# A minibinder at the surface of a cysteine desulfurase

The target was cysteine desulfurase from Aerococcus christensenii.

Target sequence: MAFQATAQLKGSPRRYRVHPECKAFTLRDYGFLVTKKGNFEYNQLVKAAITDQKGVYLKMAVDQDVHKLQMTVTNQKGLVALDVYHGKGMEGIAAQLDFIFKDMEERHVLQEVTD

Starting minibinder: DDDDEIYEVRVELKGKERTLRLNRKEMKEFLLILKEIAKAIEEGAPPGHIRYLEGLLETFLEKIIEKQAKQ

Modelled complex:
């Protein structure tokens, strides 16, 4: 998956860019980890309910210049990109992703791109 | 069985105070979510993780409210 100026989860109507005020310290404070190449990576297990045994991984990366990003949601083994917005029974996971993206906007990590 | 026990809890959801009735299994899930939130805060978890847990709590409470409305 290549770094792009904007990114969108599979099946999502919402497209995002790195927030204009986002800096390296913003990403570190949020919980992104710096890779050996200097990029920033964020990985989070997301479940629909606290008692569920299985969930999905939200994976996000921002390039070292804090300009480009990529994002995906995978099965728990990390092998398959999922469309949680159109999958049957995925409504709970989609809701949790929406909470996370809203929080990322509020903390100036992401900004929604409206055309 | 254990699901016949009813616990009343007062919560604030979306700025409104509500009294909810939880059976034993629902009460266990509620307390587990609260415990996980408290643990995440104590351990200094990333803000995104804490927000995710808060989302789980909100979704859980909304489900209870919907259940009560059908009764």
């Amino acid at each position: 998956m290549a770094f792009q100026a904007t990114a969108q989860l599979k099946g999502s109507p919402r497209r995002y860019r790195v927030h204009p005020e986002c800096k390296a310290f913003t990403l570190r404070d949020y919980g992104f980890l710096v890779t050996k190449k200097g990029n920033f990576e964020y990985n989070q297990l997301v479940k629909a309910a606290i008692t569920d045994q299985k969930g999905v991984y939200l994976k996000m990366a921002v390039d070292q210049d804090v300009h480009k990003l990529q994002m995906t949601v995978t099965n728990q083994k990390g092998l398959v990109a999922l469309d949680v917005y159109h999958g049957k029974g995925m409504e709970g996971i989609a809701a949790q992703l929406d909470f996370i993206f809203k929080d990322m906007e509020e903390r100036h990590v992401l900004q929604e791109v409206t055309d | 069985d254990d699901d016949d026990e009813i616990y009343e809890v007062r919560v604030e959801l979306k700025g409104k105070e509500r009294t909810l009735r939880l059976n034993r299994k629902e009460m266990k899930e509620f307390l587990l979510i609260l415990k996980e939130i408290a643990k995440a805060i104590e351990e200094g978890a990333p803000p995104g993780h804490i927000r995710y847990l808060e989302g789980l709590l909100e979704t859980f409470l909304e489900k209870i409210i919907e259940k009560q409305a059908k009764q």

Every structure and binding outcome described here was predicted by computation, and none was measured.

## The second helix and the loop before it

Round 1 made the changes K25→A + G55→N, and the design ranked higher than the start. Position 25, in the binder's first helix, made no lasting contact as either residue. In the second helix, G55 had only grazed target Q96 and F99, whereas asparagine hydrogen-bonded to Q96 and rested against F99. Binder R51 also gained a salt bridge to target D103 and came close to target R107, while binder P47 lost touch with target Y30 and R107, and binder L56 with target A49. The new polar contacts were the likelier source of the gain, although neither change was tested alone. This design became the template, the best so far, on which later changes were made and against which they were judged.

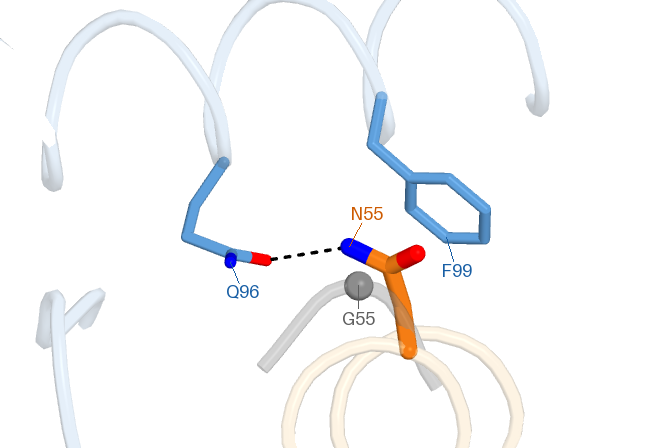
G55→N beside target Q96 and F99, with the old side chain in gray, the new one in orange and target residues in blue. The close-ups each come from a single predicted structure, whose polar contacts are dashed; the text follows the consensus of the predictions, so the two can differ.

With P46→S in round 2, the ranking stayed about level. In the binder's loop, proline had rested on target G31, and serine merely brushed target Y30, G31 and Y42. The proline contact apparently contributed little that a small, neutral residue could not match. The template kept P46.

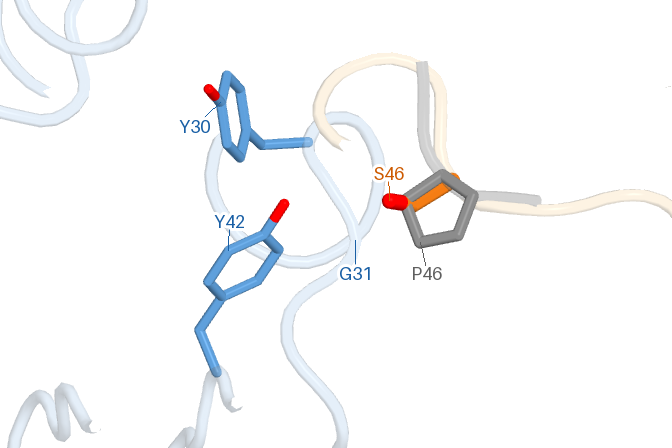
P46→S with target Y30, G31 and Y42.

## The face toward the target's helix and strand

E29→D + R51→T, in round 3, ranked far lower, and the binder could no longer be placed reliably. In the template, binder E29 touched target T51, while binder R51 lay along target F99, D103 and R107. Threonine has neither the reach nor the charge to pair with D103, a plausible cause, but the shortened acid at position 29 may have shared the blame.

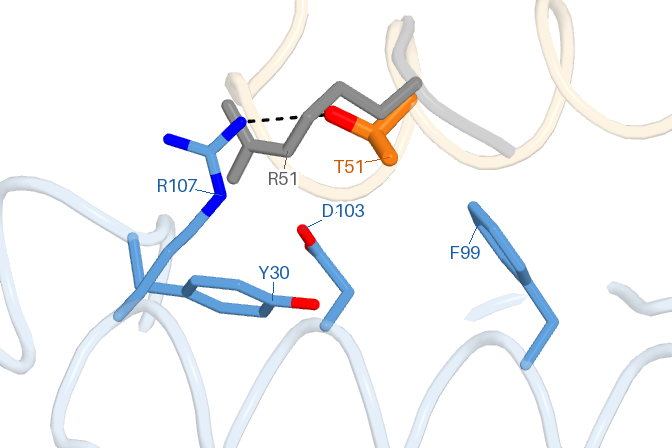
R51→T with target Y30, F99, D103 and R107.

Round 4 combined E29→Y + Y52→F and also ranked far lower, leaving the binding mode uncertain. Binder Y52 had nestled against target V46, Q96 and I100 and hydrogen-bonded to the backbone of target K47. Phenylalanine keeps the ring but lacks the hydroxyl, which probably made that bond. Its effect could not be separated from that of a bulky tyrosine at position 29.

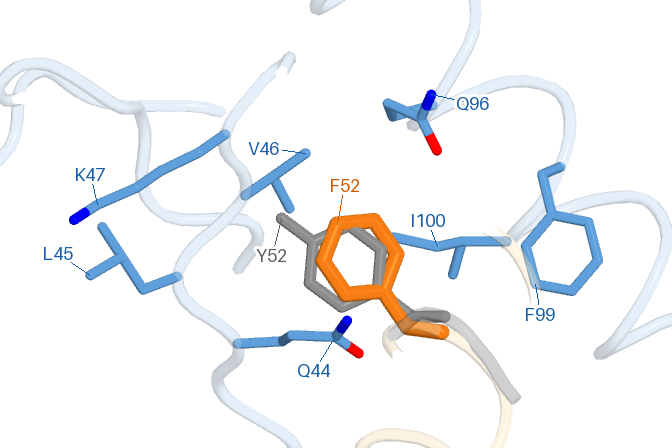
Y52→F among target Q44, L45, V46, K47, Q96, F99 and I100.

In round 5, L32→I + R51→E ranked far below the template, with no dependable model of the complex. Binder L32 had leaned on target I50, and isoleucine offered similar hydrophobicity in a different shape. The more drastic change was the charge reversal, which would set an acid opposite target D103. Repulsion was a reasonable explanation, though the paired changes left it unproven.

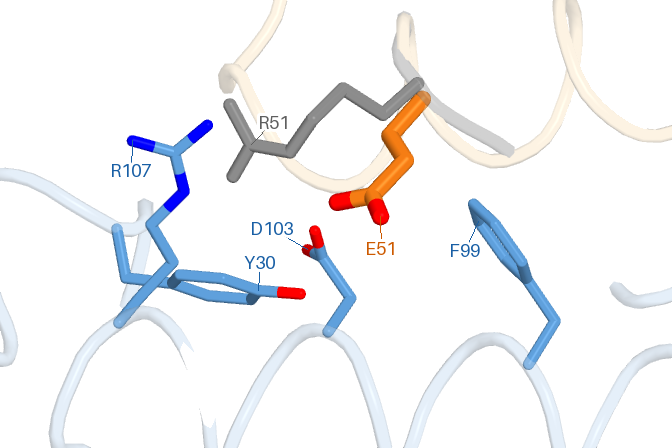
R51→E, laid onto the template's pose, with target Y30, F99, D103 and R107.

Y52→W alone ranked lower in round 6. Tryptophan still touched target V46 and I100, reached K47 and F99, and hydrogen-bonded to Q96, but the bond to the K47 backbone was gone. Binder R51 slipped off target F99, while binder L56 regained target A49. The larger ring found new partners without compensating, which suggested that this site suited the particular shape and hydroxyl of tyrosine.

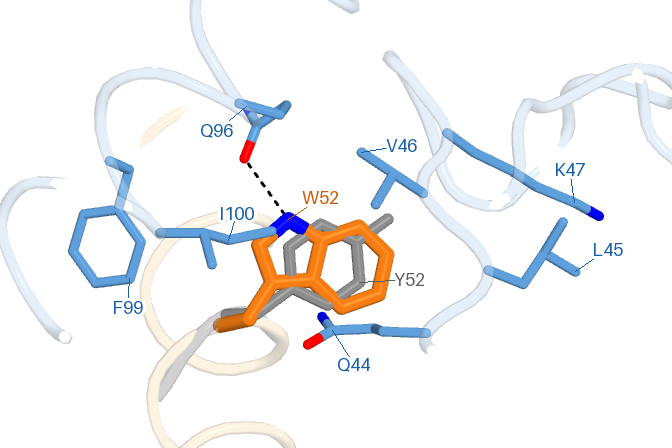
Y52→W among target Q44, L45, V46, K47, Q96, F99 and I100.

The changes of round 7, R51→K + N55→Q, lowered the ranking. Lysine stayed next to target D103 but formed no salt bridge and no longer reached F99 or R107. Glutamine still lay on target F99 but lost the hydrogen bond to Q96, and binder Y52 also drew away from Q96. Both replacements preserved the chemical class of the original, so geometry seemed to matter at one or both positions.

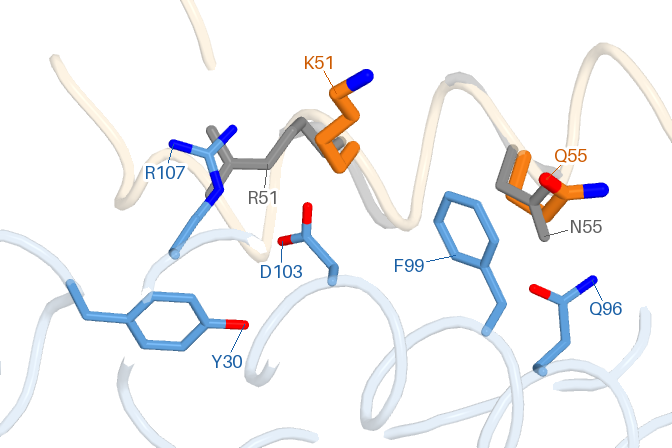
R51→K + N55→Q with target Y30, Q96, F99, D103 and R107.

A far lower ranking followed Y52→D + L56→F in round 8, and no trustworthy pose emerged. Aspartate removed the ring that had covered target V46 and I100 and would put a charge against those hydrophobic side chains. At position 56, phenylalanine replaced a leucine that touched target Q96, so this round alone could not apportion the loss.

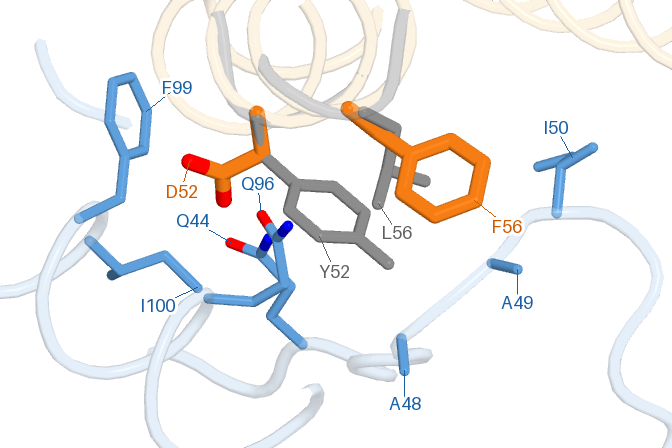
Y52→D + L56→F, laid onto the template's pose, with target Q44, A48, A49, I50, Q96, F99 and I100.

Round 9 tested L56→F by itself, and it ranked lower, though less severely than the pair, implicating Y52→D in that deeper fall. Phenylalanine kept target Q96 and spread over the target loop from K47 to I50. Binder L32 gained contact with target T51, and binder R51 lost F99. The broader contact did not explain the decline, unless the ring was crowding the loop.

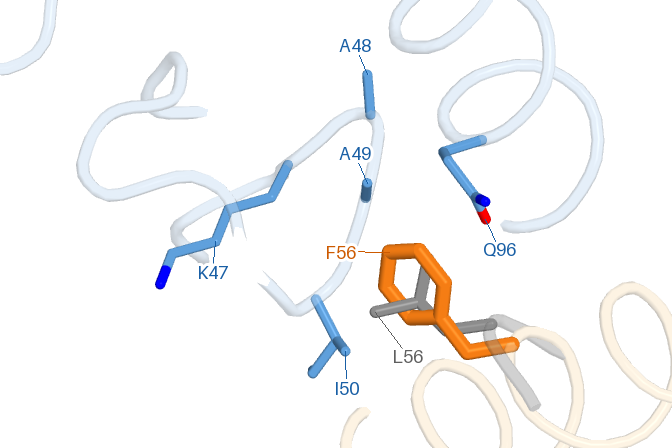
L56→F with target K47, A48, A49, I50 and Q96.

In round 10, N55→T on its own ranked far lower. Threonine remained against target F99 but made no hydrogen bond to Q96, and binder R51 again left F99. Glycine, glutamine and threonine had all lacked the Q96 bond, supporting the inference that asparagine placed its amide at the right distance. Threonine's branching near the backbone, which is awkward in a helix, may have added to the cost.

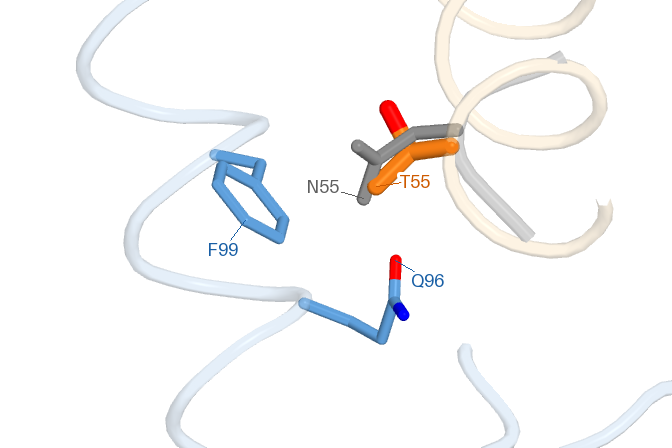
N55→T with target Q96 and F99.

## The first helix and the connecting loop

E29→N ranked lower in round 11. Glutamate in the binder's first helix had rested against target T51, which the shorter, neutral asparagine scarcely reached. Lost length or lost charge could have been responsible, and either way a modest contact at the edge appeared to count.

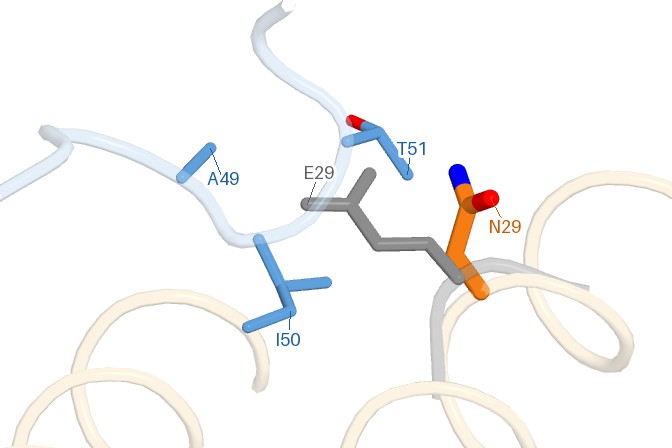
E29→N near target A49, I50 and T51.

Round 12 introduced E36→W + P46→Y, and the variant ranked below the template. Tryptophan touched target I50, as glutamate had, while tyrosine kept target G31 and added Y30. These contacts offered no clear reason for the decline, and neither aromatic residue was tested separately.

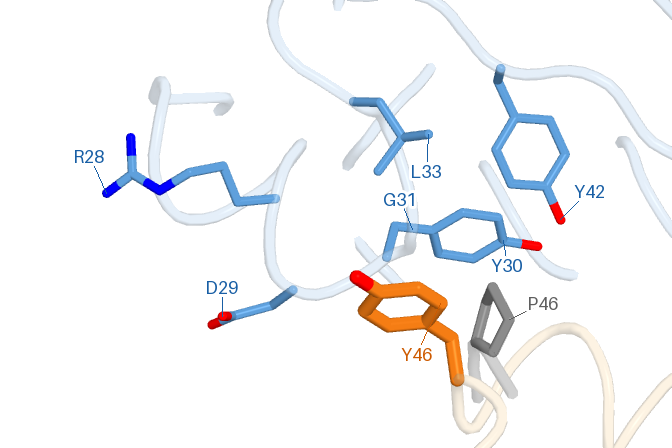
P46→Y with target R28, D29, Y30, G31, L33 and Y42.

For P46→D, in round 13, the ranking was far lower and the binder's position could not be resolved. Since serine had been tolerated here, losing the proline and its contact with target G31 was unlikely to be the whole cause. A negative charge may have been poorly accommodated so near the target's backbone or its D29, but there was no reliable structure to show this.

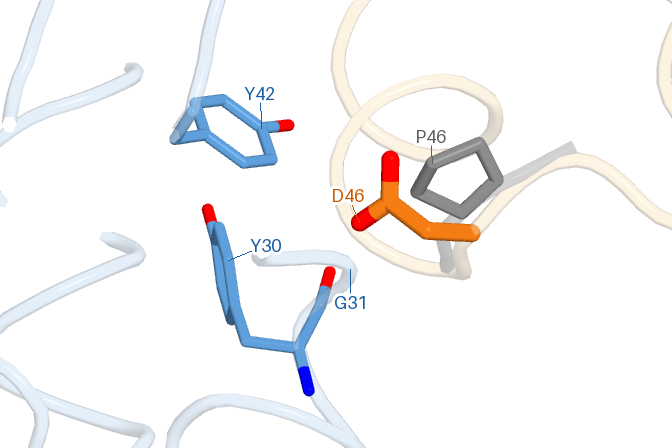
P46→D, laid onto the template's pose, with target Y30, G31 and Y42.

Round 14, E29→T, ranked lower. The threonine made only glancing contact with target I50 and T51, where glutamate had sat steadily on T51. As with asparagine, a shorter, uncharged side chain seemed unable to hold the edge of this target loop.

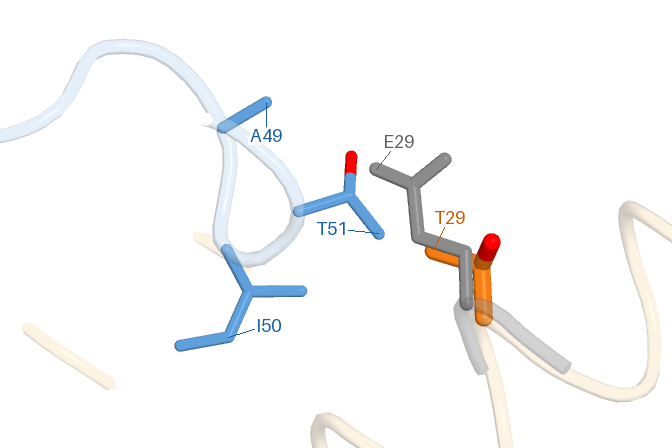
E29→T near target A49, I50 and T51.

The pair E29→Q + I33→K ranked lower in round 15, and the binder adopted a different pose. Neither new residue kept a stable contact, whereas E29 had touched target T51 and I33 had touched target I50. Lysine brought a charge to a hydrophobic contact, and glutamine kept glutamate's length without its charge. Either could have unsettled the first helix.

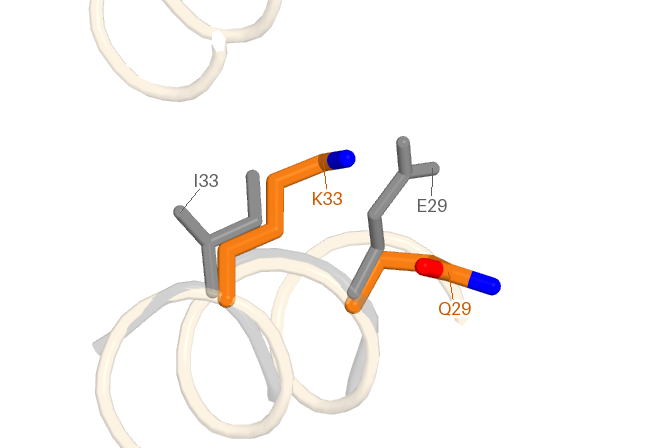
E29→Q + I33→K, with the old binder laid onto the new pose and no target residue near enough to be drawn.

## The flanks of the interface

In round 16, G48→S ranked higher. Near the beginning of the binder's second helix, glycine had only skimmed target Y30, Y42 and D103. Serine settled against Y30 and hydrogen-bonded to its backbone, and neighbouring binder H49 gained a hydrogen bond to target Q44. Binder R51 lost F99 and binder Y52 lost Q96, so those contacts were evidently dispensable here. A small polar side chain seemed to anchor this end of the helix, and the design became the template.

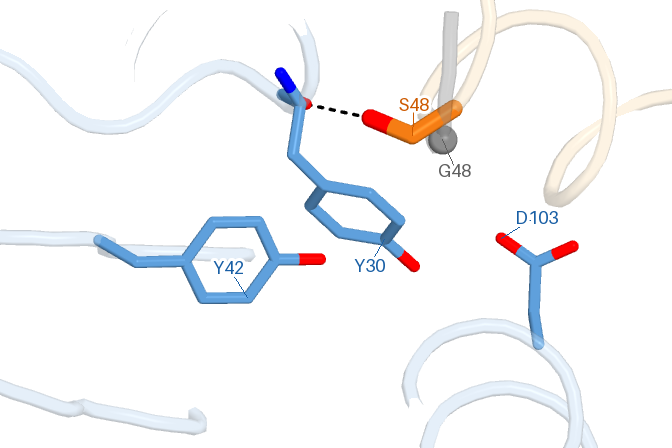
G48→S with target Y30, Y42 and D103.

Round 17 added I33→V + E58→V, which ranked higher than the serine-bearing template and was carried forward. Valine at position 33 preserved the hydrophobic contact with target I50. Position 58 had no persistent target contact in either the template or the variant. The contacts did not account for the improvement, and neither change could be credited alone.

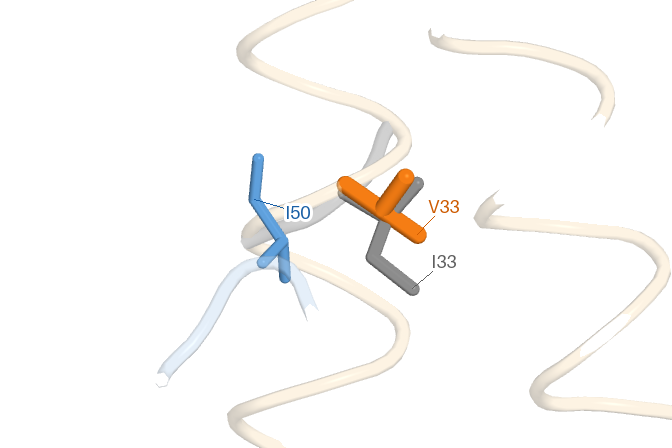
I33→V with target I50.

## What the target asked of a binder

The best design was that of round 17, carrying K25→A + I33→V + G48→S + G55→N + E58→V. It ranked far higher than the start, and its interface was predicted with confidence.

Final minibinder: DDDDEIYEVRVELKGKERTLRLNRAEMKEFLLVLKEIAKAIEEGAPPSHIRYLENLLVTFLEKIIEKQAKQ

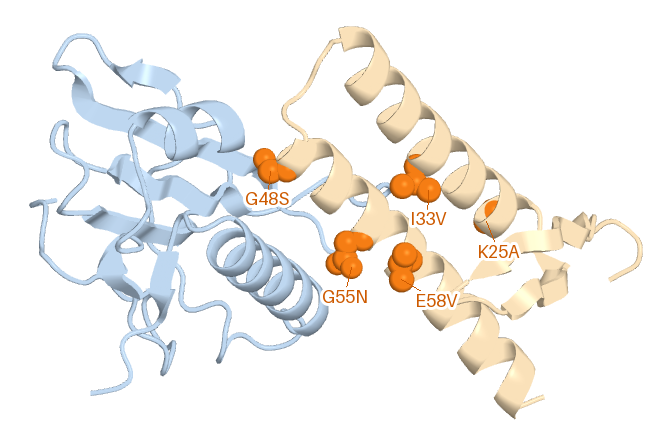
The final complex, with the target in pale blue, the binder in pale orange and the side chains that differ from the start as orange spheres.

The predictions favored a second helix bearing closely fitted polar groups. Binder S48 bonded to the backbone of target Y30, H49 to target Q44, and both N55 and T59 to target Q96. Position 51 appeared to need an arginine paired with target D103, despite the like charge of nearby R107, although it was never varied alone. Tyrosine was preferred at position 52, where it covered target V46 and I100 and bonded to the K47 backbone.

Around target I50, the favored design used medium-sized aliphatic residues, namely binder L32, V33 and L56, with E36 alongside. Glutamate was the best residue tried at binder position 29, against target T51, and loop position 46 accepted proline or serine.

The predictions argued against an acid at binder position 46, threonine at 55 and shorter neutral residues at 29, and, less directly, against acids at 51 and 52 or lysine at 33. Larger aromatic side chains at 52 and 56 touched more of the target yet ranked lower. The clearest gains in predicted binding came when interface glycines gave way to small side chains able to hydrogen-bond to the target.